The target was a bacterial DUF7832 domain-containing protein.

Target sequence: MSNPIVYDKAKYHYGGDYPEGLADEQAFVHTGLYLGWIIDHGLHSDFLAEEPELIERFKAREITGPQVYEAWDGCLIDDMLSDEGNAFSKDYFDFERGRYLADYEELLAGGLPSLYHVQDTWANYDRLKARVDERYAVWKRRARYPAWQFWRR

Starting minibinder: IEEEIRRLVAFYRRLADLVERIEGRGGEPPRPMRRVVQRFHQYYREFLQAMEANAGGSEARRQRIRARFLRRLQRLGRIVDADEIAALARRAAQ

Predicted structure:
């Protein structure tokens, strides 16, 4: 039995070195926006879909990705993602090796005291989505063609 | 499956008791611990209701209800870790 992959927990942020006076809910935004993107691309698992009203309300734009993430207790874990969702997230989202946080800060956190100050808005989600769509398209081409077939990438 | 459910239910009941002891003294348990206990009570209530509604149903359907509940209980164990549980127990003993 392999150990589960934990991509993020909001408690690591609001329970750690966190801006004084900032609401705990701001610790959910960076990973919650990504979870929204996962749902929009059908990269979530059947387990996540056992809360179908959350999925339906997100798709209807009645709640945000961070609100879905909070309903899942601020834990992004591999059992929430499809096989492809996990494959992409291990490459892109992984905080140690991936580019997600760098892209996030570059796009949304300019001029802010920290990435935690990025507001949960549909405008921010749409900006993030555009970048993640590009990263995902590139990733899919690389995953389709192994490195020895670099001319097809 | 049924034995593992019984073990996990007993475990989460003990966690709920620790939270209750802290709250009974006016303390505030950590947010992740409160959420785990809240979720446990929700999932257990839903499980019991689903089993009652399907008392006359097929064994296959009843096993799917148990499997769903087990998966949810196992998920809850990933929200908090052993260090947090030990800290909670120490606080409850004070």
């Amino acid at each position: 039995m392999s150990n589960p992959i934990v991509y993020d927990k909001a408690k690591y942020h609001y329970g750690g070195d966190y801006p004084e006076g900032l609401a705990d809910e701001q610790a959910f935004v960076h990973t919650g926006l990504y979870l929204g993107w996962i749902i929009d691309h059908g990269l979530h698992s059947d387990f996540l879909a056992e809360e179908p009203e959350l999925i339906e309300r997100f798709k209807a734009r009645e709640i945000t990705g961070p609100q879905v993430y909070e309903a899942w207790d601020g834990c992004l874990i591999d059992d929430m993602l499809s096989d492809e969702g996990n494959a992409f997230s291990k490459d892109y989202f992984d905080f140690e090796r991936g580019r997600y946080l760098a892209d996030y800060e570059e796009l949304l956190a300019g001029g802010l005291p920290s990435l935690y100050h990025v507001q949960d808005t549909w405008a921010n989600y749409d900006r993030l989505k555009a970048r993640v769509d590009e990263r995902y398209a590139v990733w899919k081409r690389r995953a389709r063609y192994p490195a020895w077939q670099f001319w097809r990438r | 499956i049924e034995e593992e459910i019984r073990r996990l239910v007993a475990f989460y009941r003990r966690l709920a008791d620790l939270v209750e002891r802290i709250e009974g003294r006016g303390g505030e348990p950590p947010r992740p611990m409160r959420r785990v206990v809240q979720r446990f009570h929700q999932y257990y209530r839903e499980f019991l209701q689903a089993m009652e509604a399907n008392a006359g149903g097929s064994e296959a359907r009843r096993q799917r209800i148990r499997a769903r509940f087990l998966r949810r209980l196992q998920r809850l164990g990933r929200i908090v870790d052993a260090d947090e549980i030990a800290a909670l127990a120490r606080r409850a003993a004070q």

All structures and binding effects described here were predicted, not measured.

The variant p.Arg39Tyr, p.Ile79Leu, p.Asp81Asn gave a predicted affinity gain and became the current lead. In binder helix 2, Tyr39 gave up a salt bridge to target Asp73 but still packed against it, and hydrogen-bonded to the backbone of Glu70 instead of Ala71. In helix 3, Leu79 packed against target Lys11 and Cys75 rather than Asp73. Loop residue 81 still only grazed target Lys11. No single mutation could be credited.

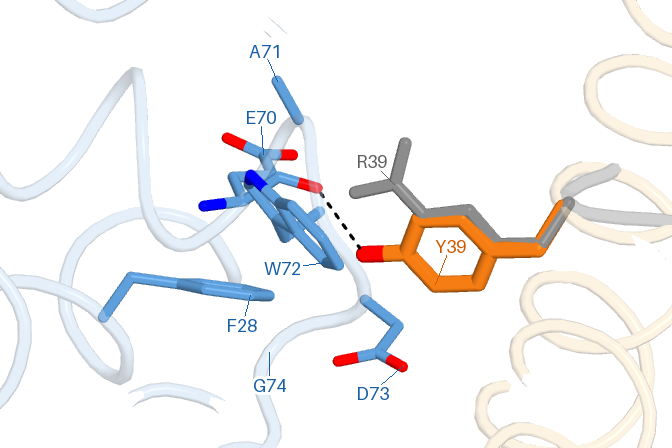
p.Arg39Tyr near target Glu70, Ala71 and Asp73, with the old binder overlaid on the new pose (old side chain gray, new orange, target blue). Only one of the repeated predictions is pictured each time, with dashes for its possible hydrogen bonds; only those that persist from model to model count as bonds in the text.

Predicted binding by the p.Arg35Gly, p.Arg72Lys variant trailed that of the current lead, and no reliable pose emerged. Binder Arg35 had paired with target Glu25 and Glu70, and binder Arg72 with target Glu51. Lysine kept the charge, whereas glycine removed a side chain and may have loosened helix 2.

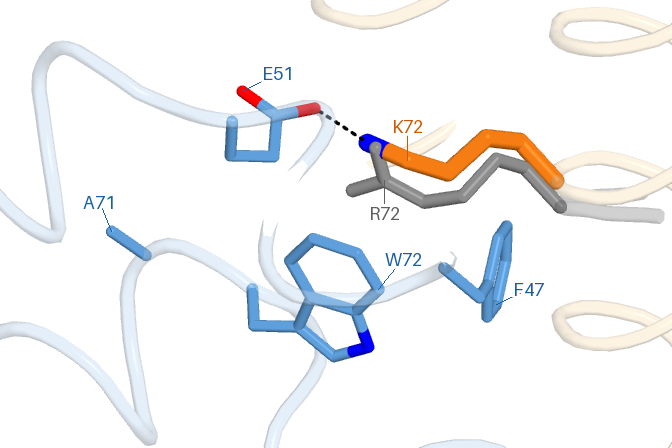
p.Arg72Lys beside target Glu51 and Trp72.

With p.Leu79Asn and p.Asn81Asp, modelled target engagement was comparable to that of the current lead, which was kept. Binder Asn79 exchanged packing for a hydrogen bond to the target Asp73 backbone, possibly an even trade. Binder Asp81 only brushed target Lys11.

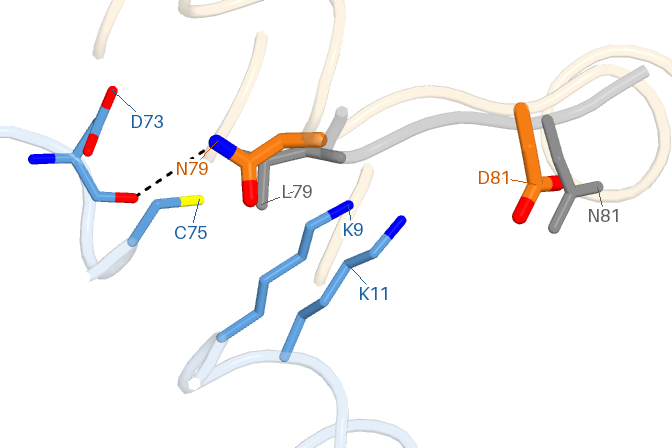
p.Leu79Asn and p.Asn81Asp near target Lys11, Asp73 and Cys75.

Predicted affinity following p.Arg31Met and p.Tyr39Phe turned out lower. Both kept their packing, but Met31 lost the salt bridge to target Asp24, and Phe39 lacked the hydroxyl that had bonded to the target Glu70 backbone. Packing alone apparently could not replace these polar contacts.

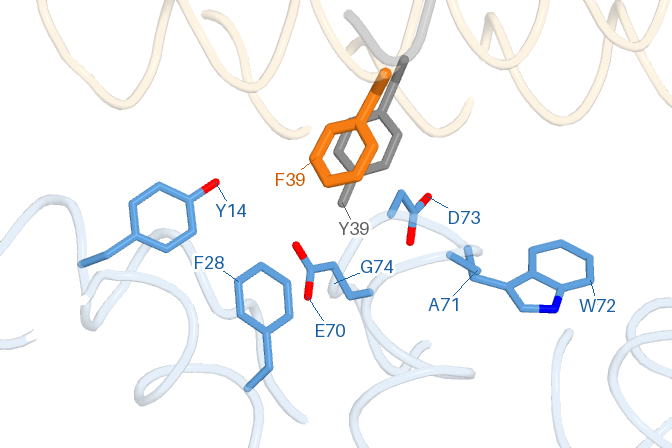
p.Tyr39Phe beside target Glu70 and Asp73.

The variant p.Arg31Val, p.Arg72Tyr gave a large predicted affinity loss and could not be placed reliably. The arginines had paired with target Asp24 and Glu51, respectively, so each contacting helix probably lost a charged anchor.

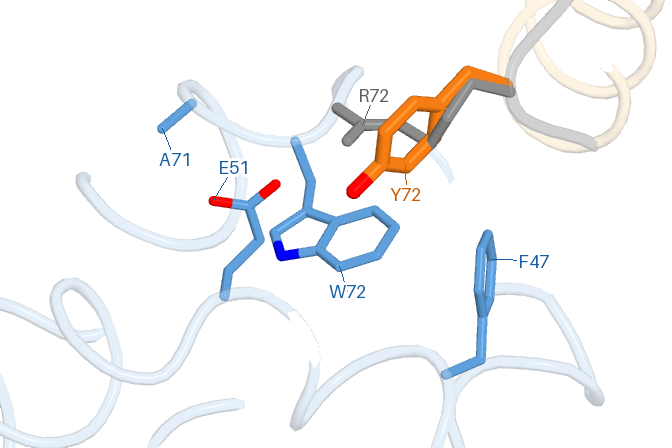
p.Arg72Tyr overlaid on the earlier pose, near target Glu51 and Trp72.

Predicted binding by the p.Arg72Leu, p.Arg75Tyr variant fell far behind that of the current lead, with no dependable pose. Binder Arg75 had lain against target Phe47, Ile77 and Met80 while pairing with Asp73 and Asp79. Neither replacement offered a charge to this acidic surface.

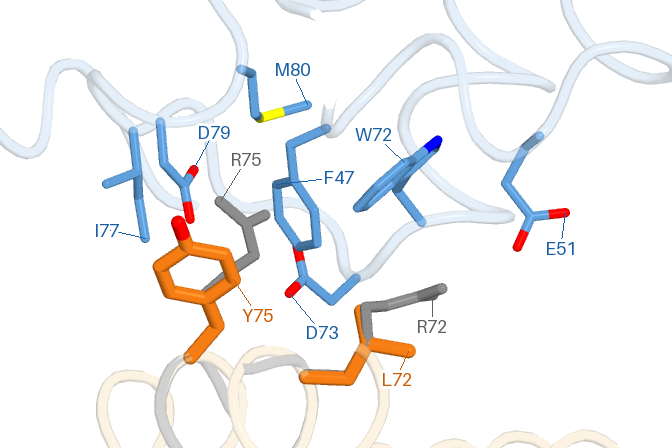
p.Arg72Leu and p.Arg75Tyr overlaid on the earlier pose, near target Phe47, Glu51 and Asp79.

With p.Arg31His, p.Arg35Val and p.Arg71His, modelled engagement was greatly reduced and the pose was uncertain. These arginines had reached target Asp24, Glu25, Glu70 and Asp79. Valine and the mostly neutral histidines probably lacked both the length and the charge to do so.

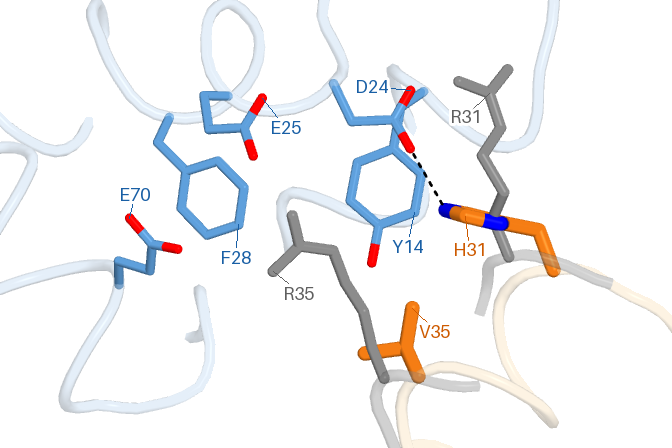
p.Arg31His and p.Arg35Val near target Tyr14, Asp24, Glu25 and Glu70.

Predicted affinity following p.Arg71Tyr and p.Arg72Trp was much lower, and no trustworthy pose was found. Although target Phe47 and Trp72 offered aromatic partners, the new rings apparently could not make up for the arginines' salt bridges to target Asp79 and Glu51.

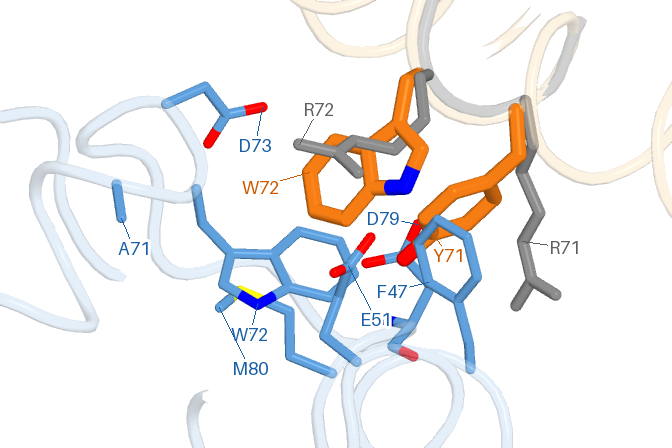
p.Arg71Tyr and p.Arg72Trp overlaid on the earlier pose, near target Phe47, Glu51, Trp72 and Asp79.

The variant p.Arg68Trp, p.Arg75Trp produced a large loss in predicted affinity, leaving the pose unresolved. Binder Arg68 had rested on target Glu50 and paired with Glu51. The tryptophans took positive charge from helix 3 and may also have been too bulky.

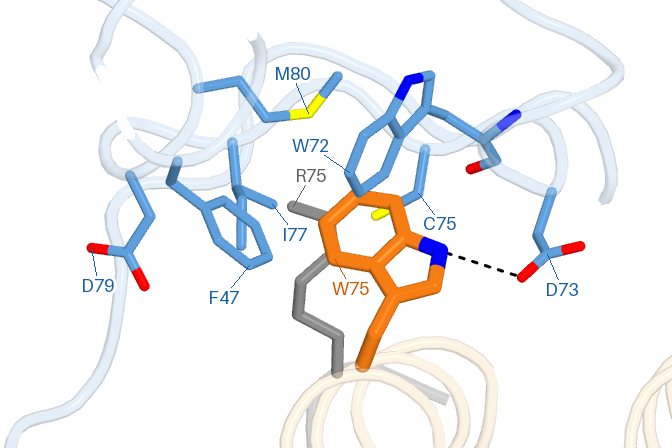
p.Arg75Trp among target Phe47, Trp72, Asp73 and Asp79.

Computed binding by the p.Arg68Phe, p.Arg75Met variant trailed that of the current lead by a wide margin, again without a reliable pose. This pair was slimmer than the tryptophans, which pointed toward lost charge more than crowding.

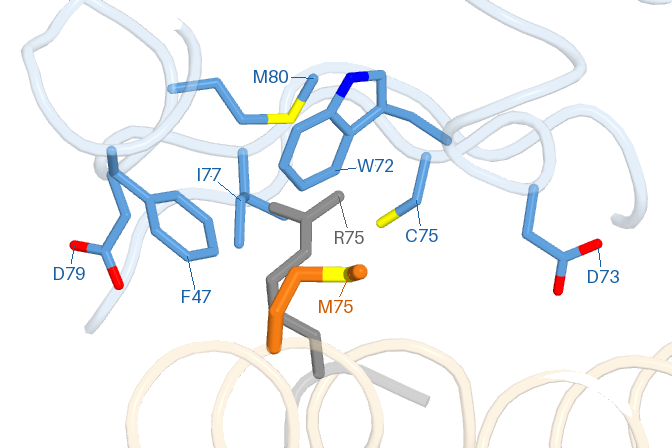
p.Arg75Met among target Phe47, Ile77, Asp79 and Met80.

With p.Tyr39Arg and p.Asn81Asp, modelled engagement improved, and this variant became the current lead. Binder Arg39 regained its salt bridge to target Asp73 and its bond to the Ala71 backbone. Binder Asp81 now paired with target Lys11, and binder Tyr43 hydrogen-bonded to target Asp73. Both mutations were reversions, leaving only p.Ile79Leu, which suggested that leucine had driven the first gain.

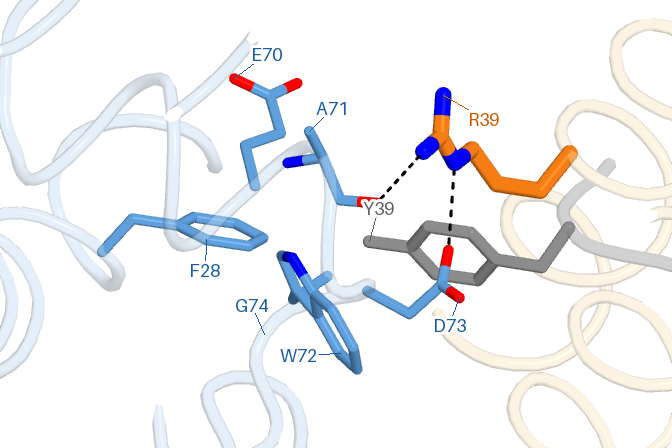
p.Tyr39Arg beside target Glu70, Ala71 and Asp73.

Predicted affinity following p.Arg39Gln, p.Arg78Tyr and p.Val80Thr turned out far lower, with no credible pose. The arginines had formed salt bridges to target Asp73 and Asp79, whose removal plausibly mattered. Binder Val80, in the loop, had made only glancing contact with target Lys11.

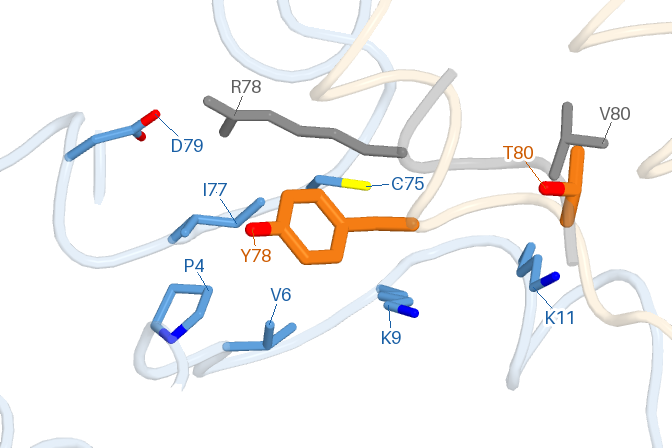
p.Arg78Tyr and p.Val80Thr near target Lys9, Lys11, Ile77 and Asp79.

The variant p.Arg31His, p.Arg39Gln, p.Glu84Arg gave a large predicted affinity loss and an uncertain placement. It removed charged partners of target Asp24 and Asp73. In binder helix 4, Glu84 had paired with target Lys11, so arginine there may have turned attraction into repulsion.

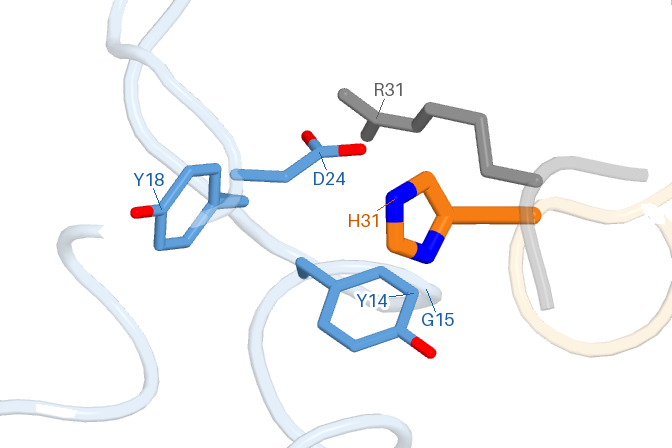
p.Arg31His overlaid on the earlier pose, near target Tyr14 and Asp24.

Predicted binding by the p.Arg68His, p.Arg75Phe variant fell short of that of the current lead. His68 hydrogen-bonded to target Glu50, and Phe75 nestled against target Phe47, Trp72, Cys75 and Ile77. However, both positions lost salt bridges to target Glu51, and the binder shifted, rearranging the contacts of helix 2. The added packing apparently did not compensate.

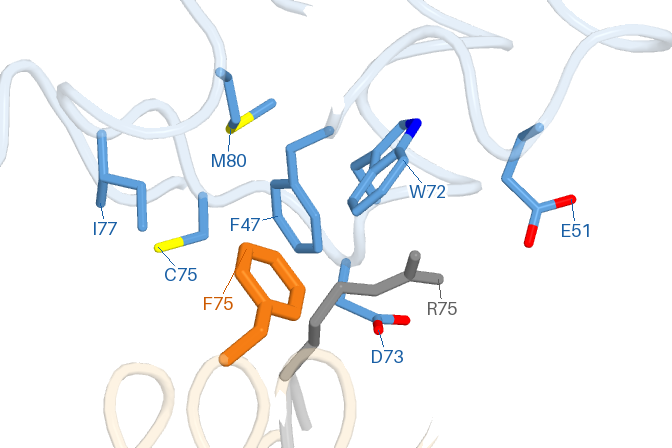
p.Arg75Phe among target Phe47, Glu51, Trp72 and Ile77.

With p.Gly77Arg and p.Leu79Asn, modelled engagement improved greatly, making this the current lead. Asn79 kept the backbone bond to target Lys11 and added a hydrogen bond to the backbone of target Asp73, a residue that binder Leu76 now packed against. Arg77 made no stable target contact, but might have stiffened helix 3 or added long-range attraction. Because Asn79 had appeared in a neutral variant earlier, the contacts did not fully explain the gain.

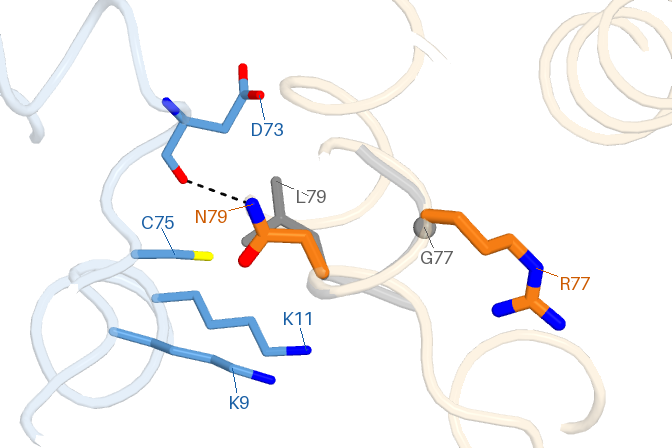
p.Gly77Arg and p.Leu79Asn with target Lys11, Asp73 and Cys75.

Predicted affinity following p.Leu8Glu and p.Arg68Met turned out higher, and both were carried into the current lead. Position 8, in binder helix 1, had no lasting target contact before or after. Met68 gave up salt bridges to target Glu51 and Glu53 and only skimmed Glu50 and Glu51. The contacts did not explain this result.

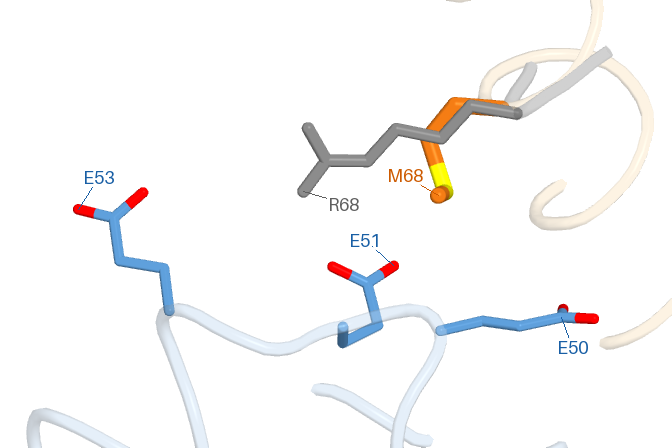
p.Arg68Met beside target Glu50, Glu51 and Glu53.

The variant p.Arg71Glu, p.Arg75Lys gave a large predicted affinity loss. Glu71 put a negative charge beside target Glu50, formerly the arginine's partner, and lost the packing against target Phe47. Lys75 kept the salt bridge to target Glu51 and the packing against Phe47 and Trp72. Repulsion at position 71 was the likelier cause, though it was not tested alone.

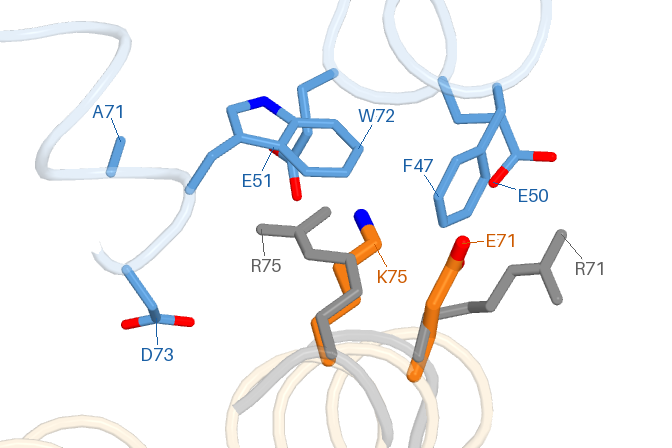
p.Arg71Glu and p.Arg75Lys near target Phe47, Glu50, Glu51 and Trp72.

The best design overall carried p.Leu8Glu, p.Arg68Met, p.Gly77Arg and p.Ile79Asn. It had a confidently modelled interface and was predicted to bind far better than the start.

Final sequence: IEEEIRREVAFYRRLADLVERIEGRGGEPPRPMRRVVQRFHQYYREFLQAMEANAGGSEARRQRIRAMFLRRLQRLRRNVDADEIAALARRAAQ

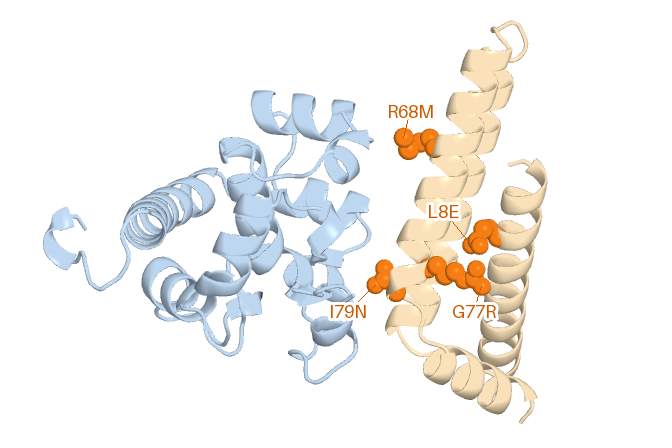
The final complex, with the target pale blue, the binder pale orange and side chains that differ from the start as orange spheres.

Against this target, the predictions favored long, positive side chains that could reach carboxylates while lying along aromatic or aliphatic residues. In binder helix 2, Arg31 and Arg35 covered target Tyr14 and between them paired with Asp24, Glu25 and Glu70, while binder Arg39 and Tyr43 held target Asp73. In helix 3, Arg71, Arg72 and Arg75 met target Glu50 and Glu51 around Phe47 and Trp72, and binder Arg78 paired with target Asp79. The favored binder also had hydrophobic Leu76 against target Asp73, polar Asn79 bonding to the target backbone, and acids at positions 81 and 84 facing target Lys11. Binder Arg77 and Glu8 accompanied gains without steady contacts.

The predictions disfavored replacing the interface arginines with aromatic, short or neutral residues, or placing like charges beside target Glu50 or Lys11. Binder positions 39 and 68 each lost arginine in an improved variant, though only Met68 was retained. Since every variant combined mutations, the case for preserving the charged face as a whole was stronger than for any one arginine.